The starting design was a 79-residue minibinder set against a translational machinery protein from Holophagaceae. Its first helix lay across the target's strands and a neighbouring helix, while its second helix added contacts along one side.

Target sequence: MIVNAGVWIDNLKALVVIVFDGGEKKLEIQAEPGPRPGQFTRFYTEVIQVLRDAESILIFGPGQAKEDLRAHLQRARLQDKVLGVEPAEAMTDPQFMAKVRERFQHPGGHLGTA

Starting binder sequence: SYLEEAKATAMTIVVPKMDLLMVQNDIITEVRSKKRKGEDPERVKRLEEILKIIAPIIDTLQTMLDAVKAEIKRVEAQQ

A model of the two together, with the target as the first chain:
Amino acid sequence: MIVNAGVWIDNLKALVVIVFDGGEKKLEIQAEPGPRPGQFTRFYTEVIQVLRDAESILIFGPGQAKEDLRAHLQRARLQDKVLGVEPAEAMTDPQFMAKVRERFQHPGGHLGTA
Amino acid sequence: SYLEEAKATAMTIVVPKMDLLMVQNDIITEVRSKKRKGEDPERVKRLEEILKIIAPIIDTLQTMLDAVKAEIKRVEAQQ
């Protein structure tokens, strides 16, 4: 299965970019206002539902949310899919999509003939 | 090969699952916004009914995907 994911996450949102052969998909998941325990568990659960079937996951963000997402992924038994957790400042959606695409880019023969 | 076909089957399930998750998230976002503002209560009610329909479809797709992934793992372990 050839689905890879990049996630930019802070305490307000998660931008998930799914990259696969033939394209990419983008999904933004909003955290509920206010730091209530049930609300944050639901936020991470919603993010993990999107990430669940990725073969590889890269996590980015400026603060603690990236480490909290990694911990939730570990509890969901997906820790082996996490390739890295890296600090990153806010960026535009197109900038992040390009970053994820580059990180999962494979050298390819776009003029290769069989 | 049987393994390559199984992996392709998994991809045909993953794509519509991702599309439904995108639709679900868009609906949830509108519902939360409209409830916070006290706007369009009849539309909120209809959107909440749609969410009740979407959720079990996503769950069913996940169950199908998990079964295909388990088959892939069994075949890989026999090689």

All structures and outcomes described here were predicted by a structural model, and none was verified by experiment.

On binder helix 1, M11 rested on target M1, I2 and V3, while binder M18, L21 and M22 covered a patch formed by target K25, L27, Q49 and V50. Polar contacts surrounded this packing, including salt bridges from binder K17 and K69 to target D53. Each candidate was made from the incumbent, the best design up to that point, and its substitutions were carried forward only if it displaced that design. All substitutions were in the binder.

The first candidate was L21E+R32E+Q62N+L65R. L21 had packed against target Q49 and V50, R32 had paired with target E32 and E46, and Q62 and L65 had both met target D53. It came out far behind in the prediction. The binder's new E32 and R65 formed salt bridges with target R42 and D53 respectively, but the pose shifted, E21 lost target V50 and N62 held nothing steadily. The new charge pairs apparently could not repay the lost packing and hydrogen bonds.

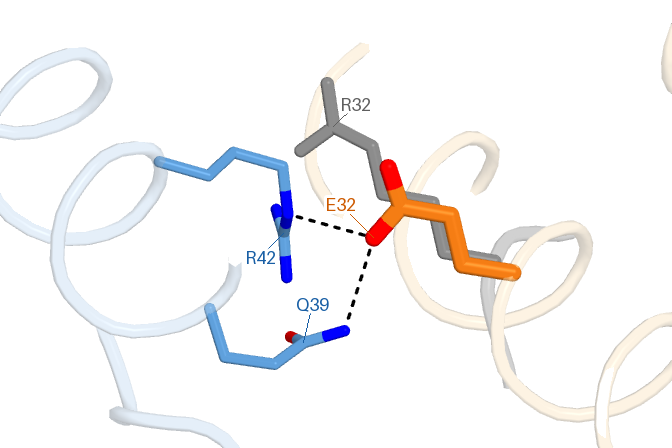
R32E near target Q39 and R42, with the old binder laid onto the new pose (old side chain gray, new one orange, target residues blue). The close-ups each come from a single predicted structure, whose polar contacts are dashed; only those that persist from model to model count as bonds in the text.

K17S+D19F+R32A replaced residues that had formed salt bridges with target D53, K25 and the E32/E46 pair, respectively. The set was predicted to destabilize the complex greatly, and the binder could no longer be placed with confidence. Those charge pairs may together have fixed the register of helix 1.

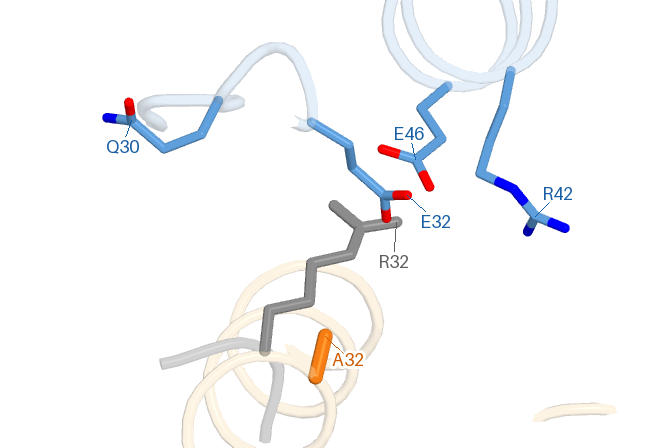
R32A with target Q30, E32, R42 and E46.

In V14E+M18R+L65I, the original V14 had grazed target M1 and V3, M18 had lain on target V50, and L65 on target D53. This combination was expected to hurt badly. No reliable pose emerged, plausibly because two charges had been brought to a largely nonpolar surface, where shedding their water is costly.

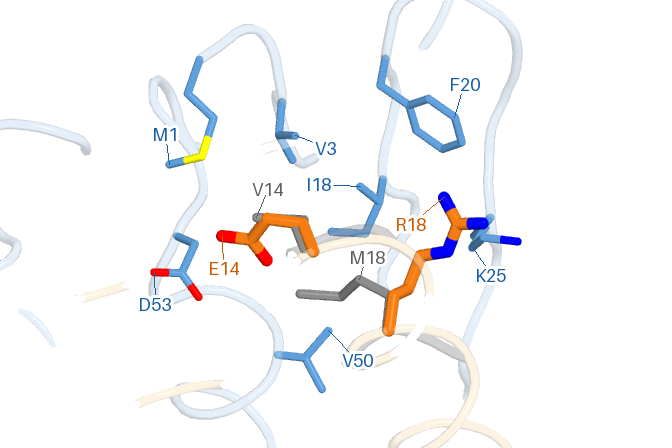
M18R+V14E laid onto the earlier pose, near target V3, I18, F20 and V50.

A10V+V14T+M22E altered two residues that had only brushed target M1, along with a methionine that had leaned on target K25 and L27. The candidate came out behind in the prediction. Neither V10 nor T14 made a lasting contact, and E22 kept target L27 without pairing with the nearby lysine. Reduced nonpolar coverage was a likely cause.

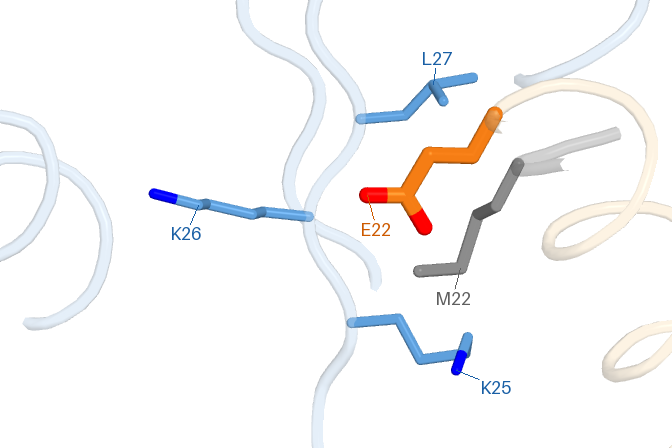
M22E beside target K25, K26 and L27.

K17A+D19N+R32Y returned to the residues that had bridged to target D53, K25, E32 and E46. It was predicted to be strongly destabilizing and yielded no trustworthy pose. A different set of uncharged replacements had met the same fate, which suggested that the missing charges mattered more than the incoming shapes.

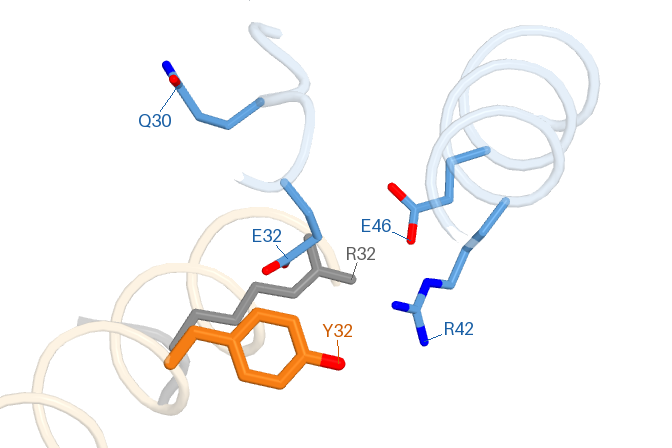
R32Y laid onto the earlier pose, near target E32, R42 and E46.

K17M+L21I+K69E changed both lysines that had paired with target D53, plus the leucine on target Q49 and V50. The prediction put it far behind, with the binder's position unresolved. Removing one positive partner of the aspartate and reversing the other probably turned attraction into repulsion.

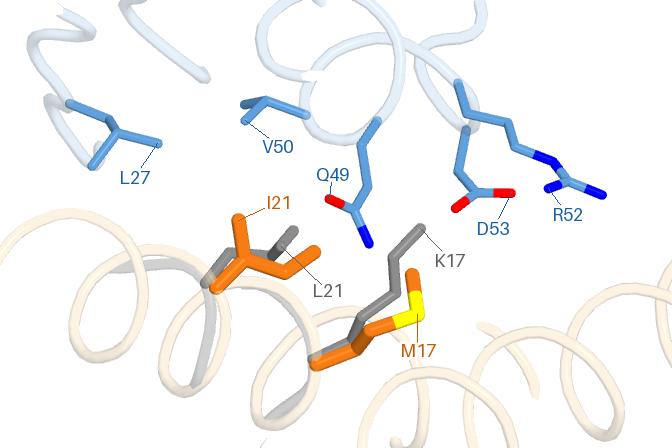
L21I+K17M laid onto the earlier pose, near target Q49, V50 and D53.

In V15P+R32K+D66V+K69V, V15 had skimmed target K25, R32 had bridged to target E32 and E46, D66 to target R52, and K69 to target D53. The substitutions were expected to hurt. P15 reached target F20 and K32 kept the bridge to target E46, but neither valine found a steady partner. Lost charge pairs could explain this, as could proline's tendency to disturb a helix.

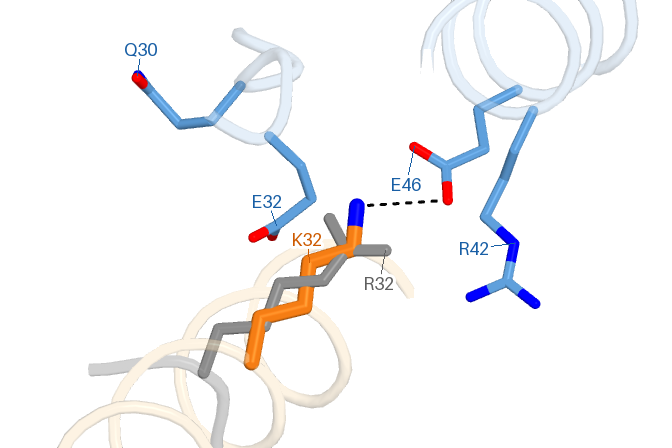
R32K among target Q30, E32, R42 and E46.

L21F+M22W+Q62W+K69W introduced aromatic rings where helix 1 had touched target K25, L27, Q49 and V50, and where helix 2 had touched target M1, R52 and D53. It was expected to hurt severely, and no dependable arrangement was found. So much added bulk may have been hard to accommodate, particularly without the salt bridge from K69.

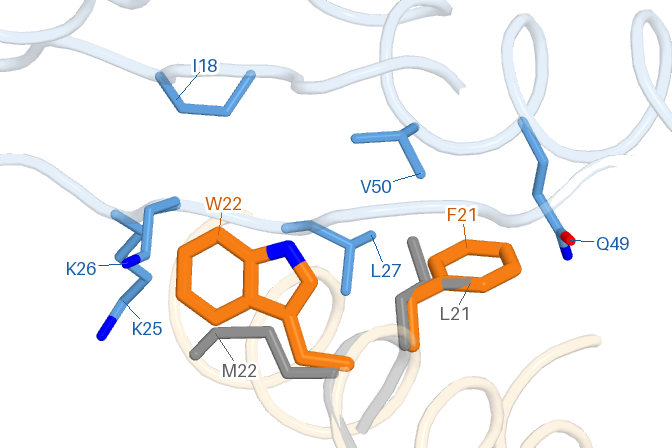
M22W+L21F laid onto the earlier pose, near target K25, L27, Q49 and V50.

Next came M11I+N25L+Q62E. M11 had covered the target's first three residues, N25 had touched target L27 and hydrogen-bonded to the backbone of target E28, and Q62 had bonded to target D53. The prediction left it about level with the incumbent, which stayed. I11 moved to target F20, L25 lay against target I29 and E46, and E62 bonded to target Q49, so gains and losses seemed to cancel.

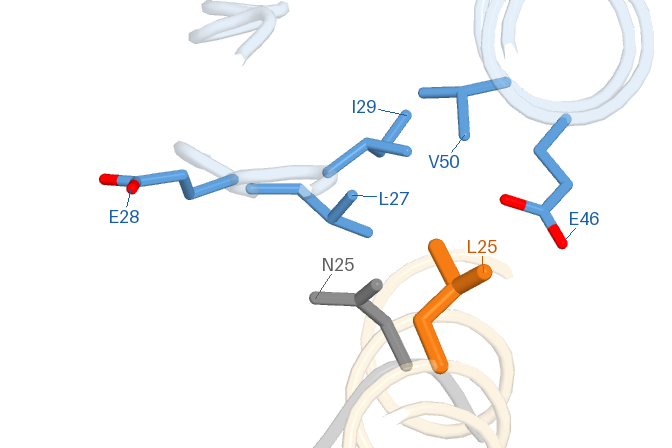
N25L with target L27, E28, I29 and E46.

M18W+Q62V+L65M exchanged the methionine on target V50 and two residues that had met target D53. It was predicted to destabilize the complex. W18 spread over target I18, K25 and V50, but V62 and M65 were left with little to hold. The wider contact on helix 1 apparently did not offset the loosening of helix 2.

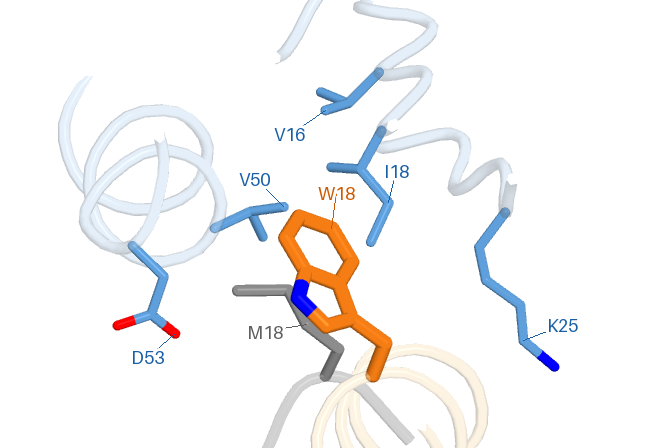
M18W near target I18, K25, V50 and D53.

In A10P+L21F+L65F, A10 had grazed target M1, L21 had rested on target Q49 and V50, and L65 on target D53. This candidate fell behind in the prediction. Both phenylalanines kept the old partners and P10 met target M1 and F20, but binder K69 switched from target D53 to E55. That switch, or strain from a helical proline, may have outweighed the extra packing.

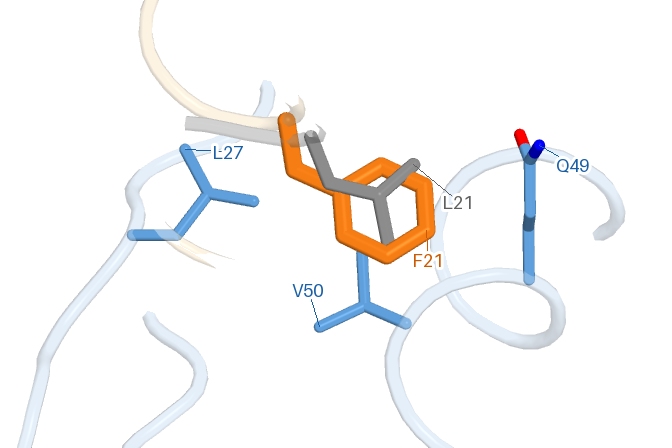
L21F beside target L27, Q49 and V50.

A10V+M22Q+N25Q changed the alanine near target M1, the methionine on target K25 and L27, and the asparagine bonded to the backbone of target E28. It came out ahead in the prediction and became the incumbent. Q22 took over that backbone hydrogen bond while keeping target L27, Q25 reached target I29, and V10 merely brushed target V3. Binder M18 gained target I18 and K25, although L21 left target Q49 and V50. A closer fit along the target's strands was a plausible reason, but no single substitution could be credited.

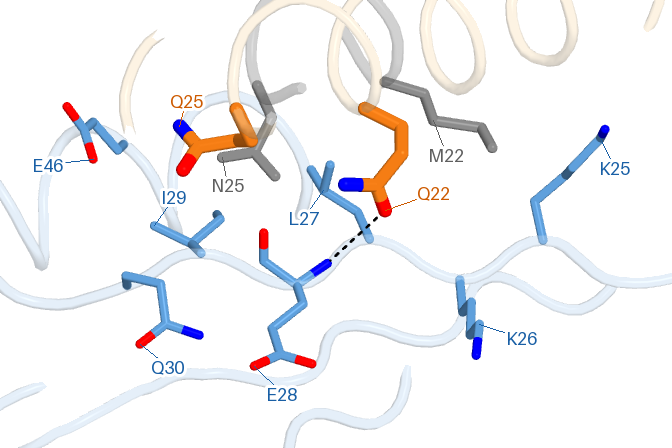
N25Q+M22Q along target K25, L27, E28 and I29.

P16A+K17L+Q25N was built on this design, in which P16 had no regular partner, K17 held target D53 and the backbone of target Q49, and Q25 lay on target I29. The set was expected to hurt. N25 kept target I29 and bonded to the backbone of target Q30, but L17 scarcely reached the aspartate, and binder K69 lost its backbone hydrogen bonds. The weakened polar network around target D53 seemed the likeliest cause.

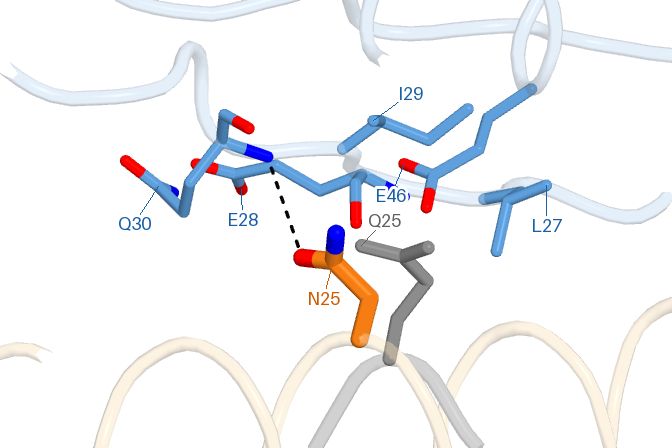
Q25N with target E28, I29 and Q30.

Before M11E+L21F+K69E, M11 had covered target M1, V3 and F20, L21 had touched target L27, and K69 had bonded to the backbone of target R52 and D53. A large destabilization was predicted. F21 packed widely, on target L27, I29, E46 and V50, yet E11 kept only target F20 and E69 hardly met target D53. Carboxylates were probably ill suited both to the nonpolar patch and to the aspartate's neighbourhood.

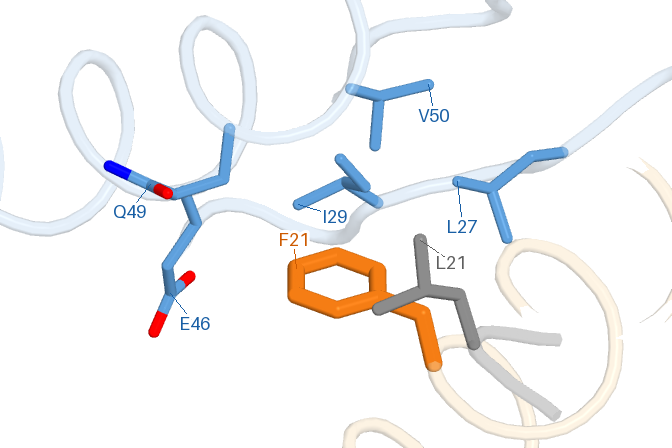
L21F among target L27, I29, E46 and V50.

K7L+L21I+Q22I+T29D combined substitutions at two fringe residues, near target M1 and Q30, with two at residues lying on target L27. The prediction placed it behind. L7 and D29 stayed marginal, I21 met target Q49, and I22 packed against target K25 and L27. The backbone hydrogen bonds to target E28 and Q49 disappeared, and the β-branched isoleucines may also have suited the helix less well.

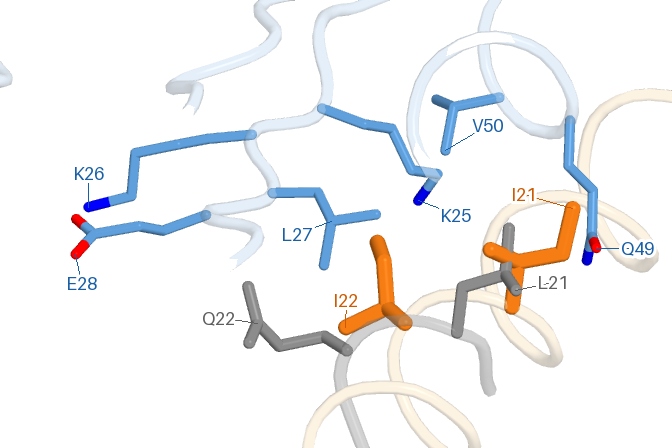
Q22I+L21I near target K25, L27, E28 and Q49.

K17M+L21F+R32E replaced the lysine paired with target D53, the leucine on target L27 and the arginine against target E32. It was predicted to destabilize the complex. F21 added target Q49 and V50, and the new glutamate paired with target R42, but M17 only grazed the aspartate and binder D66 lost its bridge to target R52. Those two salt bridges were probably worth more than the gains.

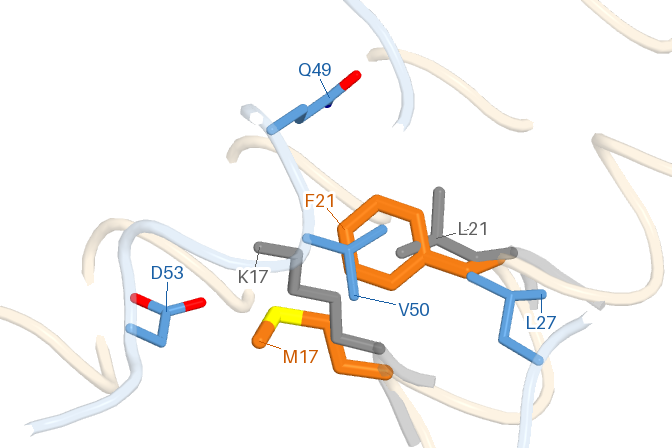
L21F+K17M with target L27, Q49, V50 and D53.

In V10A+V14F+M18I+Q22M, the two valines had lightly touched target V3 and I18 respectively, M18 had spanned target I18, K25, K26 and V50, and Q22 had held target L27 and E28. The combination was expected to help, and it became the incumbent. F14 settled on target V3, I18, F20 and D53, while binder I18 kept target I18 and K25. Positions 10 and 22 were back to their starting residues, with M22 on target L27, and L21 regained target Q49 and V50. The ring plausibly filled a patch that valine could hardly reach, although its effect was not isolated.

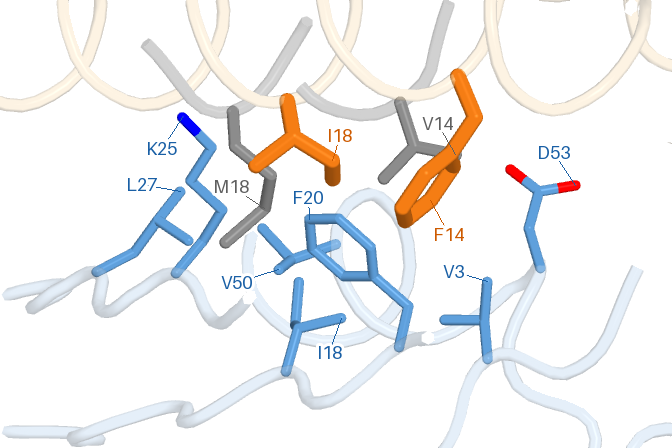
M18I+V14F against target V3, I18, F20, K25 and D53.

M11I+F14W+K17D+K69I altered that phenylalanine, the methionine on target M1 and F20, and both lysines bridging to target D53. It came out far behind in the prediction. I11 kept its partners and W14 covered target M1, V3, I18, F20 and K25, but D17 made no steady contact and I69 offered only packing. Target D53 lost both salt bridges and its hydrogen bond from Q62, which likely dominated the result.

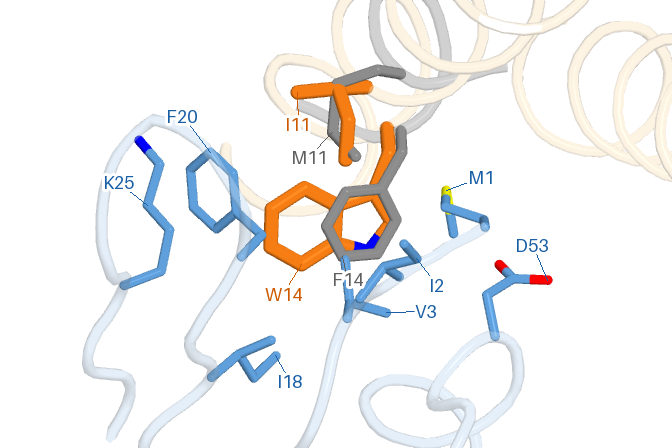
F14W+M11I near target M1, V3, I18 and F20.

K17N+I18K+Q62I changed two polar partners of target D53 and the isoleucine on target I18 and K25. It was predicted to destabilize the complex sharply. K18 formed its own bridge to target D53 and bonded to the backbone of target V50, while N17 and I62 made only glancing contacts. A charge moved into the packed centre seemingly could not replace the original arrangement.

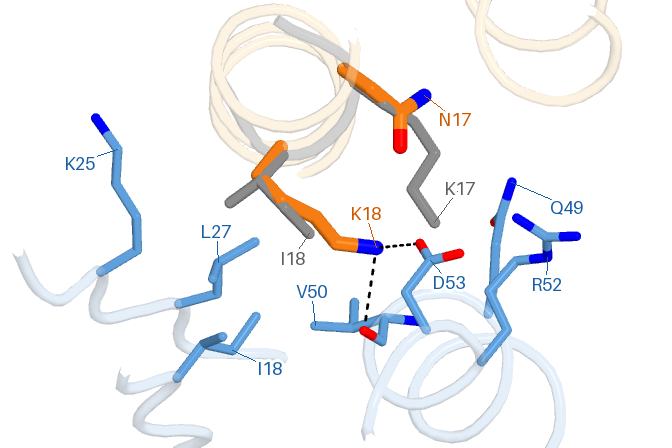
I18K+K17N with target I18, K25, V50 and D53.

The best design overall was the one produced by V10A+V14F+M18I+Q22M. It differed from the start by only V14F+M18I+N25Q, came out far ahead of it in the prediction, and had a confidently modelled interface.

Final binder sequence: SYLEEAKATAMTIFVPKIDLLMVQQDIITEVRSKKRKGEDPERVKRLEEILKIIAPIIDTLQTMLDAVKAEIKRVEAQQ

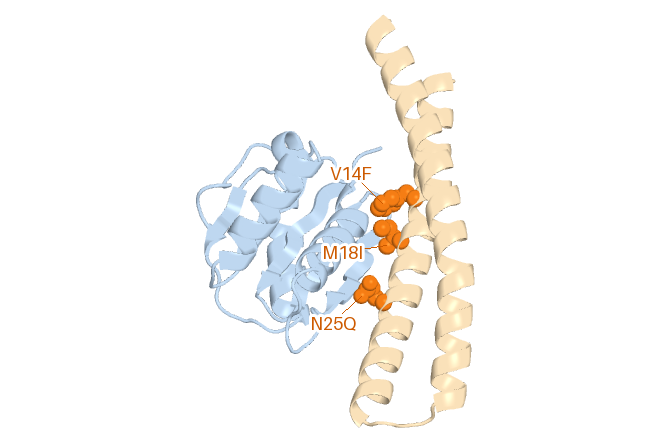
The final complex, with the target pale blue, the binder pale orange and the side chains that differ from the start as orange spheres.

The predictions favored a binder with a nonpolar stripe along helix 1: M11 on target M1 and F20, phenylalanine at 14 over target V3, I18 and F20, isoleucine at 18 against target I18 and K25, and leucine at 21 on target Q49 and V50. Methionine or glutamine at 22 covered target L27, and glutamine at 25 reached target I29. Around this stripe they favored complementary polar groups, above all binder K17, K69 and Q62 converging on target D53, supported by D19 with target K25, R32 with target E32 and E46, and D66 with target R52.

Because substitutions always came in groups, these preferences were inferred from patterns. Every candidate that replaced binder K17, D19, L21, R32 or K69 fell behind, as did those that put a charge at 11, 14, 18, 21 or 22, or introduced proline or tryptophan. The predictions favored added packing only when the charged partners of target D53 stayed in place.